The surface this binder covers is largely helical: a patch of isoleucines and an alanine, bordered by charged and polar side chains and by neighboring loops and strands. It belongs to the Phage-Barnase-EndoU-ColicinE5/D-RelE like nuclease 3 domain-containing protein of Sebaldella termitidis.

Here is the target sequence: MGNKKIGENMKVKFIKSPQFTGELSDFKERKSDIYTAIKIILEIDINNYGTSYDCSMIAEICIKKNKEVFYVVYTVKKTAKNLILNLERFGNKAEYKKSK

The binder was a 126-residue nanobody, which began as: QVQLVESGGGPVEAGGSLRLSCAASGRTSSIYLMAWFRQAPGKEREFLSVLLVSLDISSIADSVKGRFTMSRDPAKITVYLQMNGLKPEDTAVYYCAAARNFKDRRVIRASDYDDWGQGTQVTVSS

In silico complex, binder last:
Amino acid sequence: MGNKKIGENMKVKFIKSPQFTGELSDFKERKSDIYTAIKIILEIDINNYGTSYDCSMIAEICIKKNKEVFYVVYTVKKTAKNLILNLERFGNKAEYKKSK
Amino acid sequence: QVQLVESGGGPVEAGGSLRLSCAASGRTSSIYLMAWFRQAPGKEREFLSVLLVSLDISSIADSVKGRFTMSRDPAKITVYLQMNGLKPEDTAVYYCAAARNFKDRRVIRASDYDDWGQGTQVTVSS
């Protein structure tokens, strides 16, 4: 019997808003890797700590290789079988930064 | 094809530390993700950590956060698992895994990884 059965009855789905998609596309050839990093960090953070539902959340993503910092604005909805992450905004602009 | 070789396992007393290594060879340019899993006797493989190689971004499971840290060699595709504060319940075979992409996959699901090492045994005595 496995130690962790995360997602056995719960699927994790990511939905990109048009604004998020446009903002991510500004990073050109890196957009796919950045998107994957977002999914990894959000999935593991939710698995580790849980999440709030139906409210605006901000996550910070730090790329240690070159010390770039990105921010993702998202909401989470839970259905019977799905955890749905709506990715609303993305960027490294000052308006996304939280107070340090 | 990618070959993964884990090393650094062995016996250790509770409270001790070990550093596991996973050296990748072969078509290493195809590696998109690298991960650590472990498997205790009679149990399914447990996700521990994952690294997105291109951005050097890693994340770790809550069960070992604060005690285990994943890192990589900046010069080559070798990843490490630093394990501190070891407990008898950490006794397991530790596996390195690699995936060539991340499309319609879950990072915590062992069956979504393409290549696996043979594993290294960690045994924590009380």

Every structure and outcome I'll describe was computed, and nothing was measured at the bench. A script chose the substitutions, each time applying them to the best sequence so far, which I'll call the working design. Numbering runs sequentially along each chain, without an antibody scheme.

## Design 1: R106K

We begin in CDR3, where R106 lay against target V12 and formed a salt bridge with E43. The binder bearing R106K was predicted to stick less well than the starting design. Lysine hydrogen-bonded to the target backbone at G7 and M10 and still touched E43, but lost V12 and the salt bridge. Keeping the positive charge was apparently not enough.

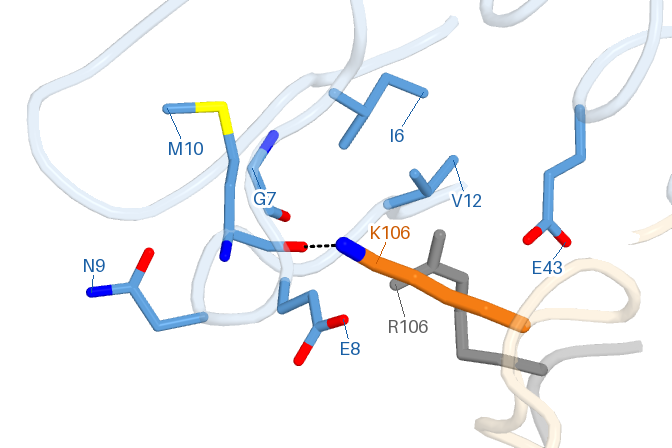
R106K near target G7, M10, V12 and E43, with the old side chain gray, the new one orange and target residues blue. Only one of the repeated predictions is pictured each time, with dashes for its possible hydrogen bonds; the text counts only contacts that most of the models share.

## Design 2: L55A+F102G

L55 in CDR2 rested on target D33, I34 and I63, and F102 in CDR3 on T36, K39 and I40. L55A+F102G produced looser predicted binding. The binder could not be placed reliably, plausibly because so much hydrophobic surface had gone, though the two losses can't be separated.

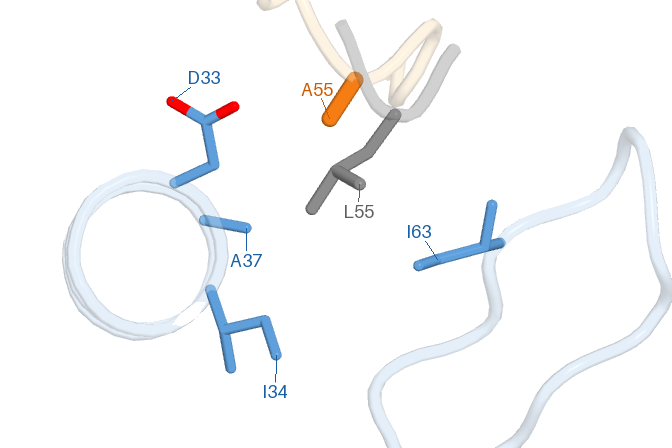
L55A beside target D33, I34, A37 and I63.

## Design 3: I57V

I57 in CDR2 touched only target I63. Given I57V, the variant was expected to surpass the working design in binding, and it took over that role. Valine reached target A37 and I41 as well as I63, while binder D56 gained a backbone hydrogen bond with target K64. The shorter side chain may have let the loop settle closer.

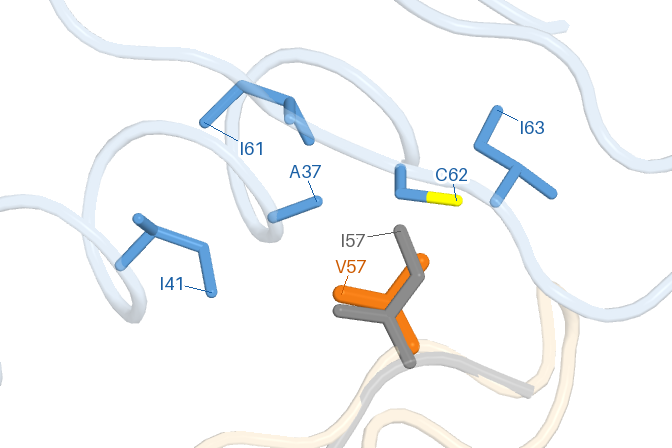
I57V among target A37, I41 and I63.

## Design 4: V50L+S58R+R106K

In CDR2, V50 grazed target I40 and S58 hydrogen-bonded to K64, while R106 engaged the target's N-terminal loop, V12 and E43. With all three substitutions, the binder was predicted to hold less well than the working design. L50 packed against target I40 and I44, but R58 lost the hydrogen bond and K106 the salt bridge. Those polar losses may have outweighed the added packing.

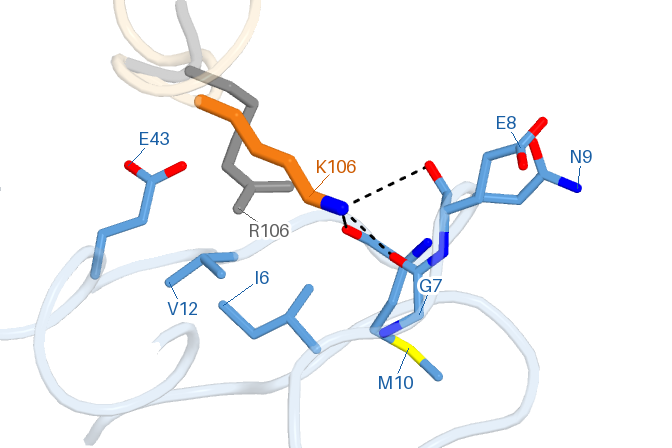
R106K with target G7, E8, M10, V12 and E43.

## Design 5: R109S

R109 in CDR3 leaned on target E8 and hydrogen-bonded to its backbone. R109S produced about equivalent predicted binding and was not carried forward. Serine made no lasting contact, suggesting that the arginine's hold on this loop contributed little.

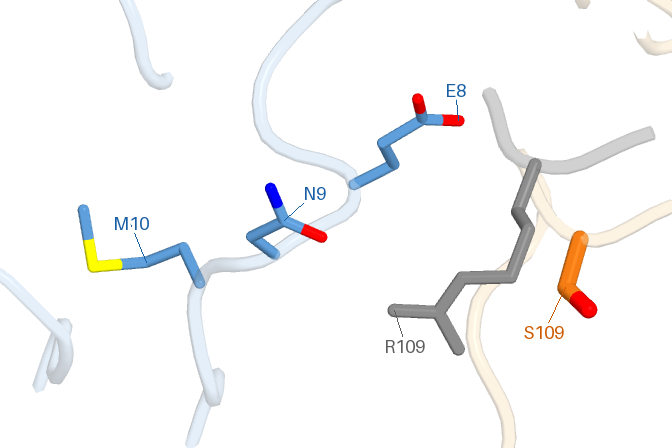
R109S beside target E8, N9 and M10.

## Design 6: S54T

S54 in CDR2 hydrogen-bonded to target D33. Given S54T, the variant was expected to roughly equal the working design in binding, so serine stayed. Threonine kept the bond and added packing on target D33, which binder L52 stopped touching. Either hydroxyl seemed to serve.

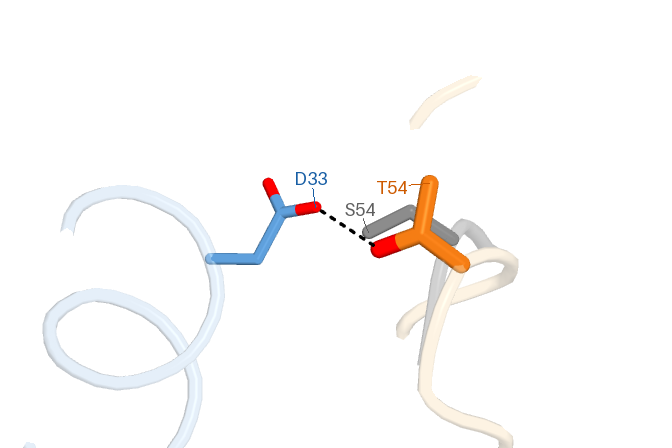
S54T next to target D33.

## Design 7: S58T+K103G+I108L

S58 hydrogen-bonded to target K64. In CDR3, K103 had no steady partner, and I108 touched target E8 and N47. The binder bearing S58T+K103G+I108L was predicted to stick better, and became the working design. T58 kept its bond, L108 touched target N47, and G103 gained a backbone hydrogen bond to target K39. Removing a positive charge near that lysine may have helped, but no substitution here was tested alone.

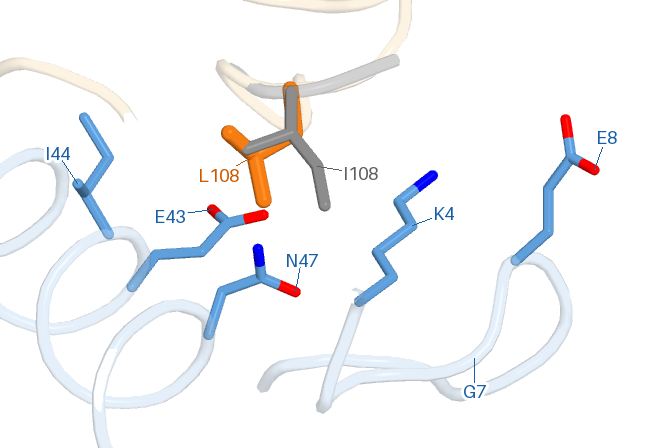
I108L near target E8, E43, I44 and N47.

## Design 8: Y32D+A99I

Y32 in CDR1 packed against and hydrogen-bonded to target D33 and T36, whereas A99 in CDR3 made no stable contact. Y32D+A99I produced tighter predicted binding, and both were carried forward. Neither new residue touched the target steadily, so their own contacts don't explain the gain. Elsewhere, L52 reached target I40, S54 packed on D33 and V107 gained a backbone hydrogen bond to E43, perhaps reflecting a small shift in seating.

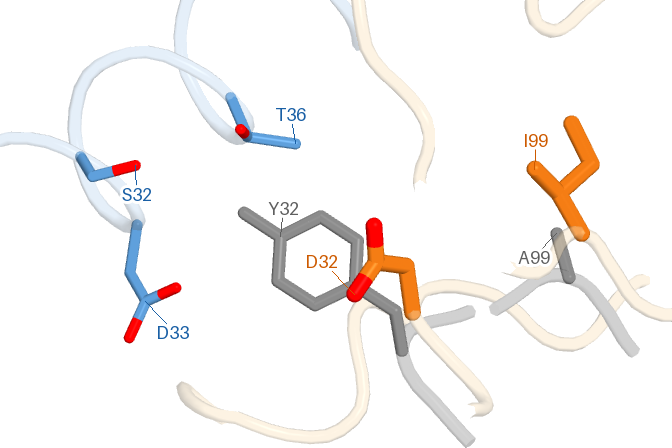
Y32D+A99I, shown with target S32, D33 and T36.

## Design 9: T58I+F102R

T58 hydrogen-bonded to target K64, and F102 covered T36, K39 and I40. Given T58I+F102R, the variant was expected to fall far short of the working design in binding. I58 lost its partner. R102 found hydrogen bonds to target S32 and T36 and a salt bridge with D33, but left K39 and I40. The new polar contacts apparently couldn't repay the combined loss of a ring and a hydroxyl.

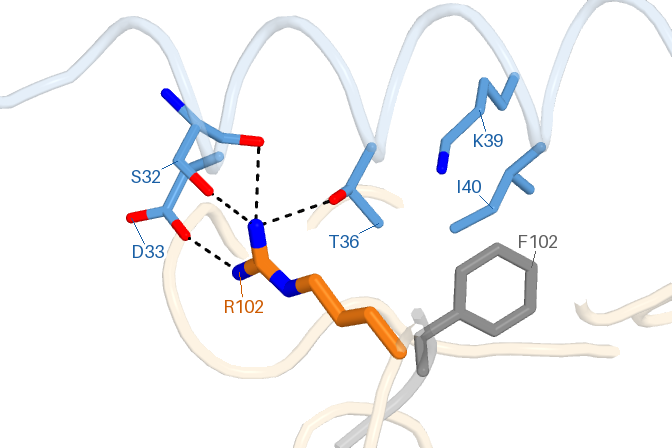
F102R among target S32, D33, T36, K39 and I40.

## Design 10: L55H+V107W

L55 sat against target D33, I34 and I63, and V107 in CDR3 against I40, E43 and I44. The binder bearing L55H+V107W was predicted to stick far worse than the working design. No dependable arrangement of the complex emerged, so I can only suggest that histidine was too polar, tryptophan too bulky, or both.

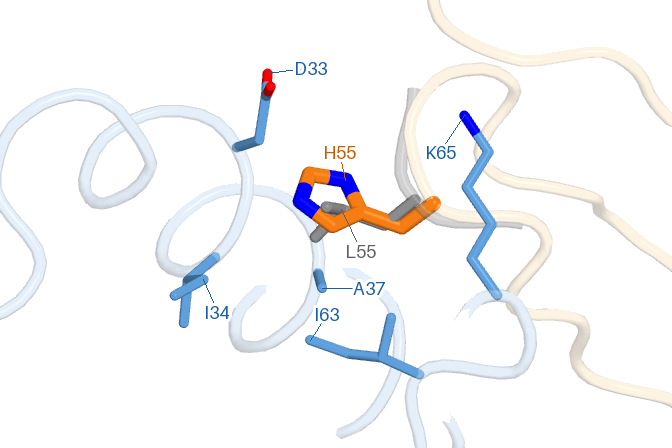
L55H near target D33, I34 and I63, with the variant laid onto the earlier design's pose.

## Design 11: F102I+L108I

F102 covered target T36, K39 and I40. L108 by now touched target E43, I44 and N47, with a backbone hydrogen bond to E43. F102I+L108I produced looser predicted binding. I102 lost target K39, and I108 kept only N47. Both positions stayed hydrophobic, so reach and shape probably mattered.

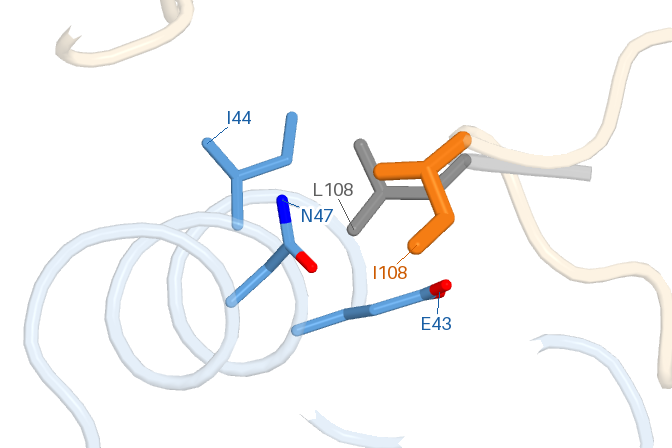
L108I beside target E43, I44 and N47.

## Design 12: S59D+R106S

S59 in CDR2 touched target I44, while R106 spanned I6, G7, M10, V12 and E43. Given S59D+R106S, the variant was expected to bind about as well as the working design, which was retained. D59 still touched target I44, despite the like charge of D45 nearby, and S106 made just a hydrogen bond to target E43. Perhaps that polar link, which lysine lacked, mattered more than arginine's wider network, although S59D could have masked a cost.

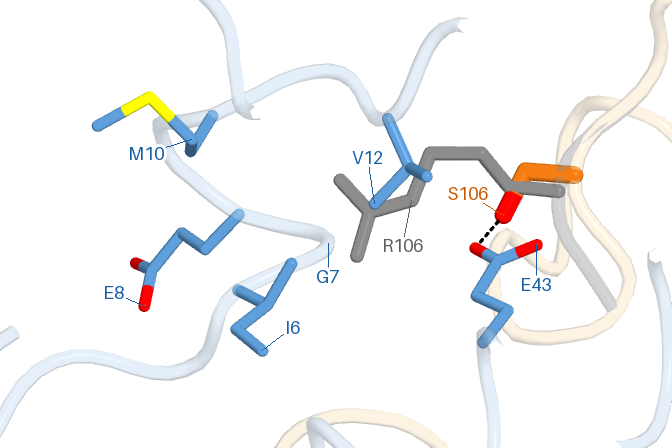
R106S with target I6, G7, M10, V12 and E43.

## Design 13: L33I+L52W+L55I

Binder L33 in CDR1 touched target I40. In CDR2, L52 met target T36, A37 and I40, and L55 met D33, I34 and I63. With all three replaced, the binder was predicted to hold far less well. I33 kept its contact and W52 added target D33, but I55 lost I34, and binder F102 and V107 each lost some packing. The large ring may have disturbed a close fit, though the blame can't be assigned.

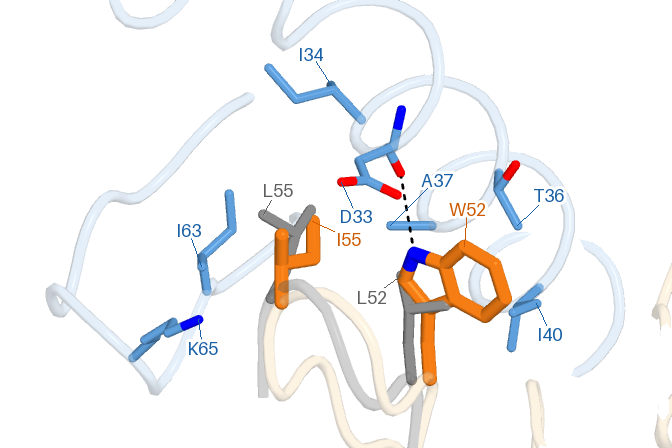
L52W+L55I among target D33, I34, T36, A37, I40 and I63.

## Design 14: V57E

V57 nestled among target A37, I41 and I63. V57E produced looser predicted binding than the working design. Glutamate hydrogen-bonded to the target backbone at K64 and K65 but abandoned A37 and I41, and binder L55 lost target I34 and I63. A charge probably suited this nonpolar spot poorly.

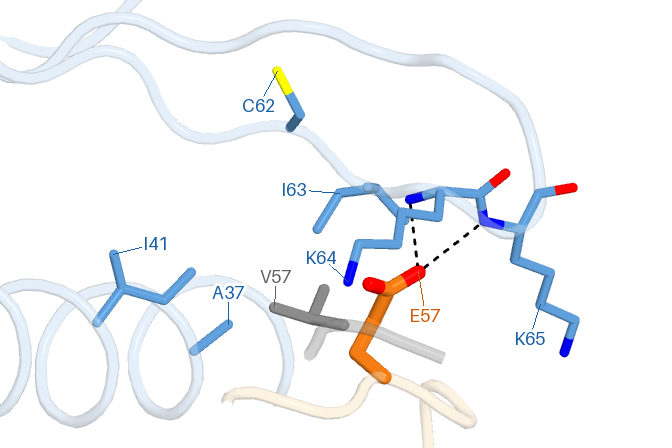
V57E near target A37, I41, I63, K64 and K65.

## Design 15: S59T+G103Y+V107F

S59 touched target I44, G103 bonded to K39, and V107 lay on I40, E43 and I44. Given S59T+G103Y+V107F, binding was expected to fall far below that of the working design. T59 and F107 kept their packing partners, but the backbone hydrogen bonds from positions 103 and 107 disappeared. Two added rings may have pushed CDR3 out of position.

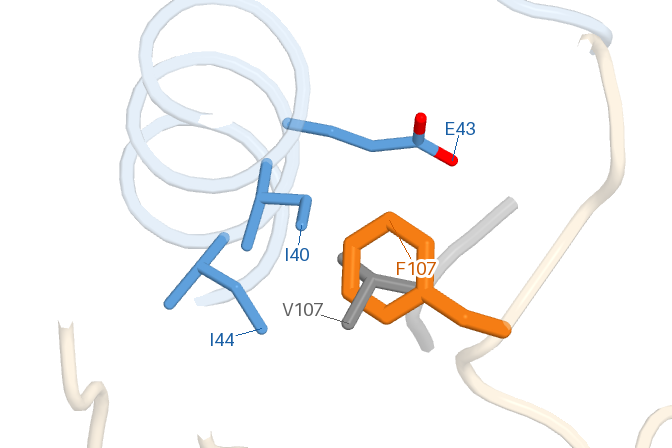
V107F against target I40, E43 and I44.

## Design 16: L52I+G103R+R106K

L52 touched target T36, A37 and I40, G103 bonded to K39, and R106 linked E43 with the target's N-terminal loop. The binder bearing L52I+G103R+R106K was predicted to stick far worse. I52 lost target T36, R103 had no steady partner, and K106 merely brushed M10. Lysine had already been unfavorable alone, and repulsion between R103 and target K39 may have added to the cost.

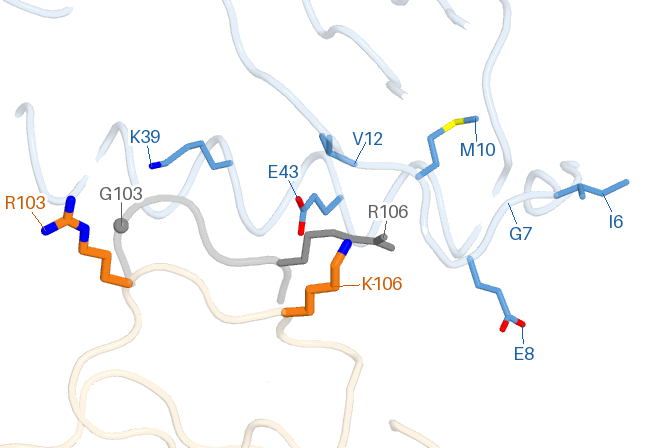
G103R+R106K with target M10, V12, K39 and E43.

## Design 17: G103P+L108K+R109S

G103 bonded to target K39, L108 lay along E43, I44 and N47, and R109 bonded to the backbone of E8. G103P+L108K+R109S produced much looser predicted binding, and the binder's placement was too uncertain to read contacts. Since R109S alone had been tolerated earlier, the likelier causes were proline's constrained backbone or lysine's charge beside target I44.

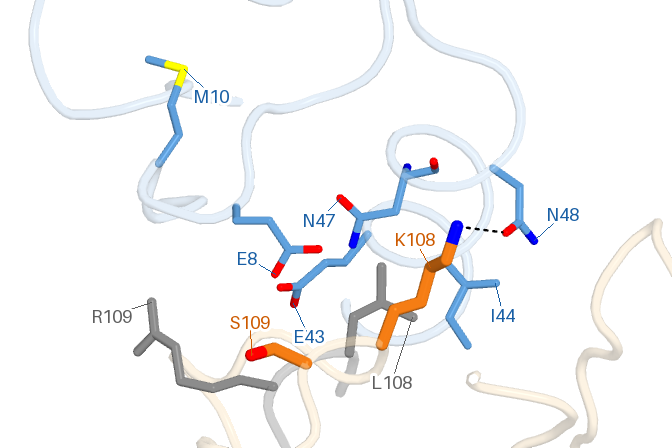
L108K+R109S near target E8, E43, I44 and N47.

## What this target wants

The best sequence overall was design 8, which carried Y32D+I57V+S58T+A99I+K103G+I108L. It was predicted to bind far better than the start, with a confidently modelled interface.

Its sequence was: QVQLVESGGGPVEAGGSLRLSCAASGRTSSIDLMAWFRQAPGKEREFLSVLLVSLDVTSIADSVKGRFTMSRDPAKITVYLQMNGLKPEDTAVYYCAAIRNFGDRRVLRASDYDDWGQGTQVTVSS

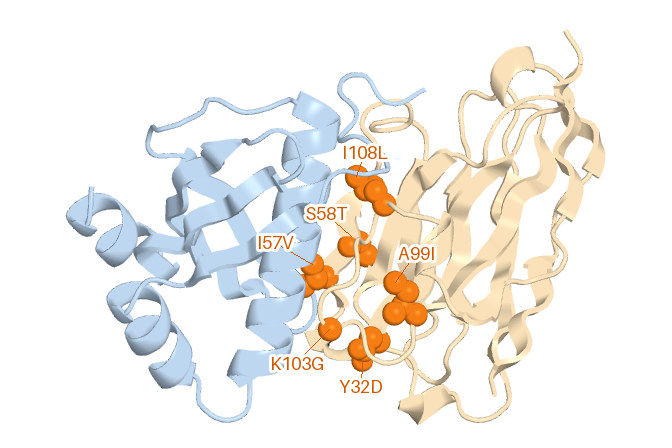
The whole final complex, with the target pale blue, the binder pale orange and side chains that differ from the start as orange spheres.

The predictions favored closely fitted hydrophobic side chains over the target's helical patch. In CDR2, that meant leucines at 52 and 55 and valine at 57, together covering target I34, A37, I40, I41 and I63. Position 57 gave the cleanest evidence, since valine outdid both isoleucine and glutamate in single substitutions. In CDR3, F102, V107 and L108 covered the target from T36 to N47, with glycine at 103 bonding through its backbone to target K39. Those preferences came from combined substitutions and are less certain individually.

Around that core, the favored designs kept small hydroxyl side chains at 54 and 58, facing target D33 and K64, and a polar link from 106 to target E43. Binder R109 appeared dispensable, as did Y32 when replaced alongside A99I.

The predictions argued against lysine at 106, and against designs that stripped the core side chains, charged them or crowded in new aromatic rings. Extra contacts alone were a poor guide, since several designs gained hydrogen bonds while losing hydrophobic packing and were predicted to bind worse.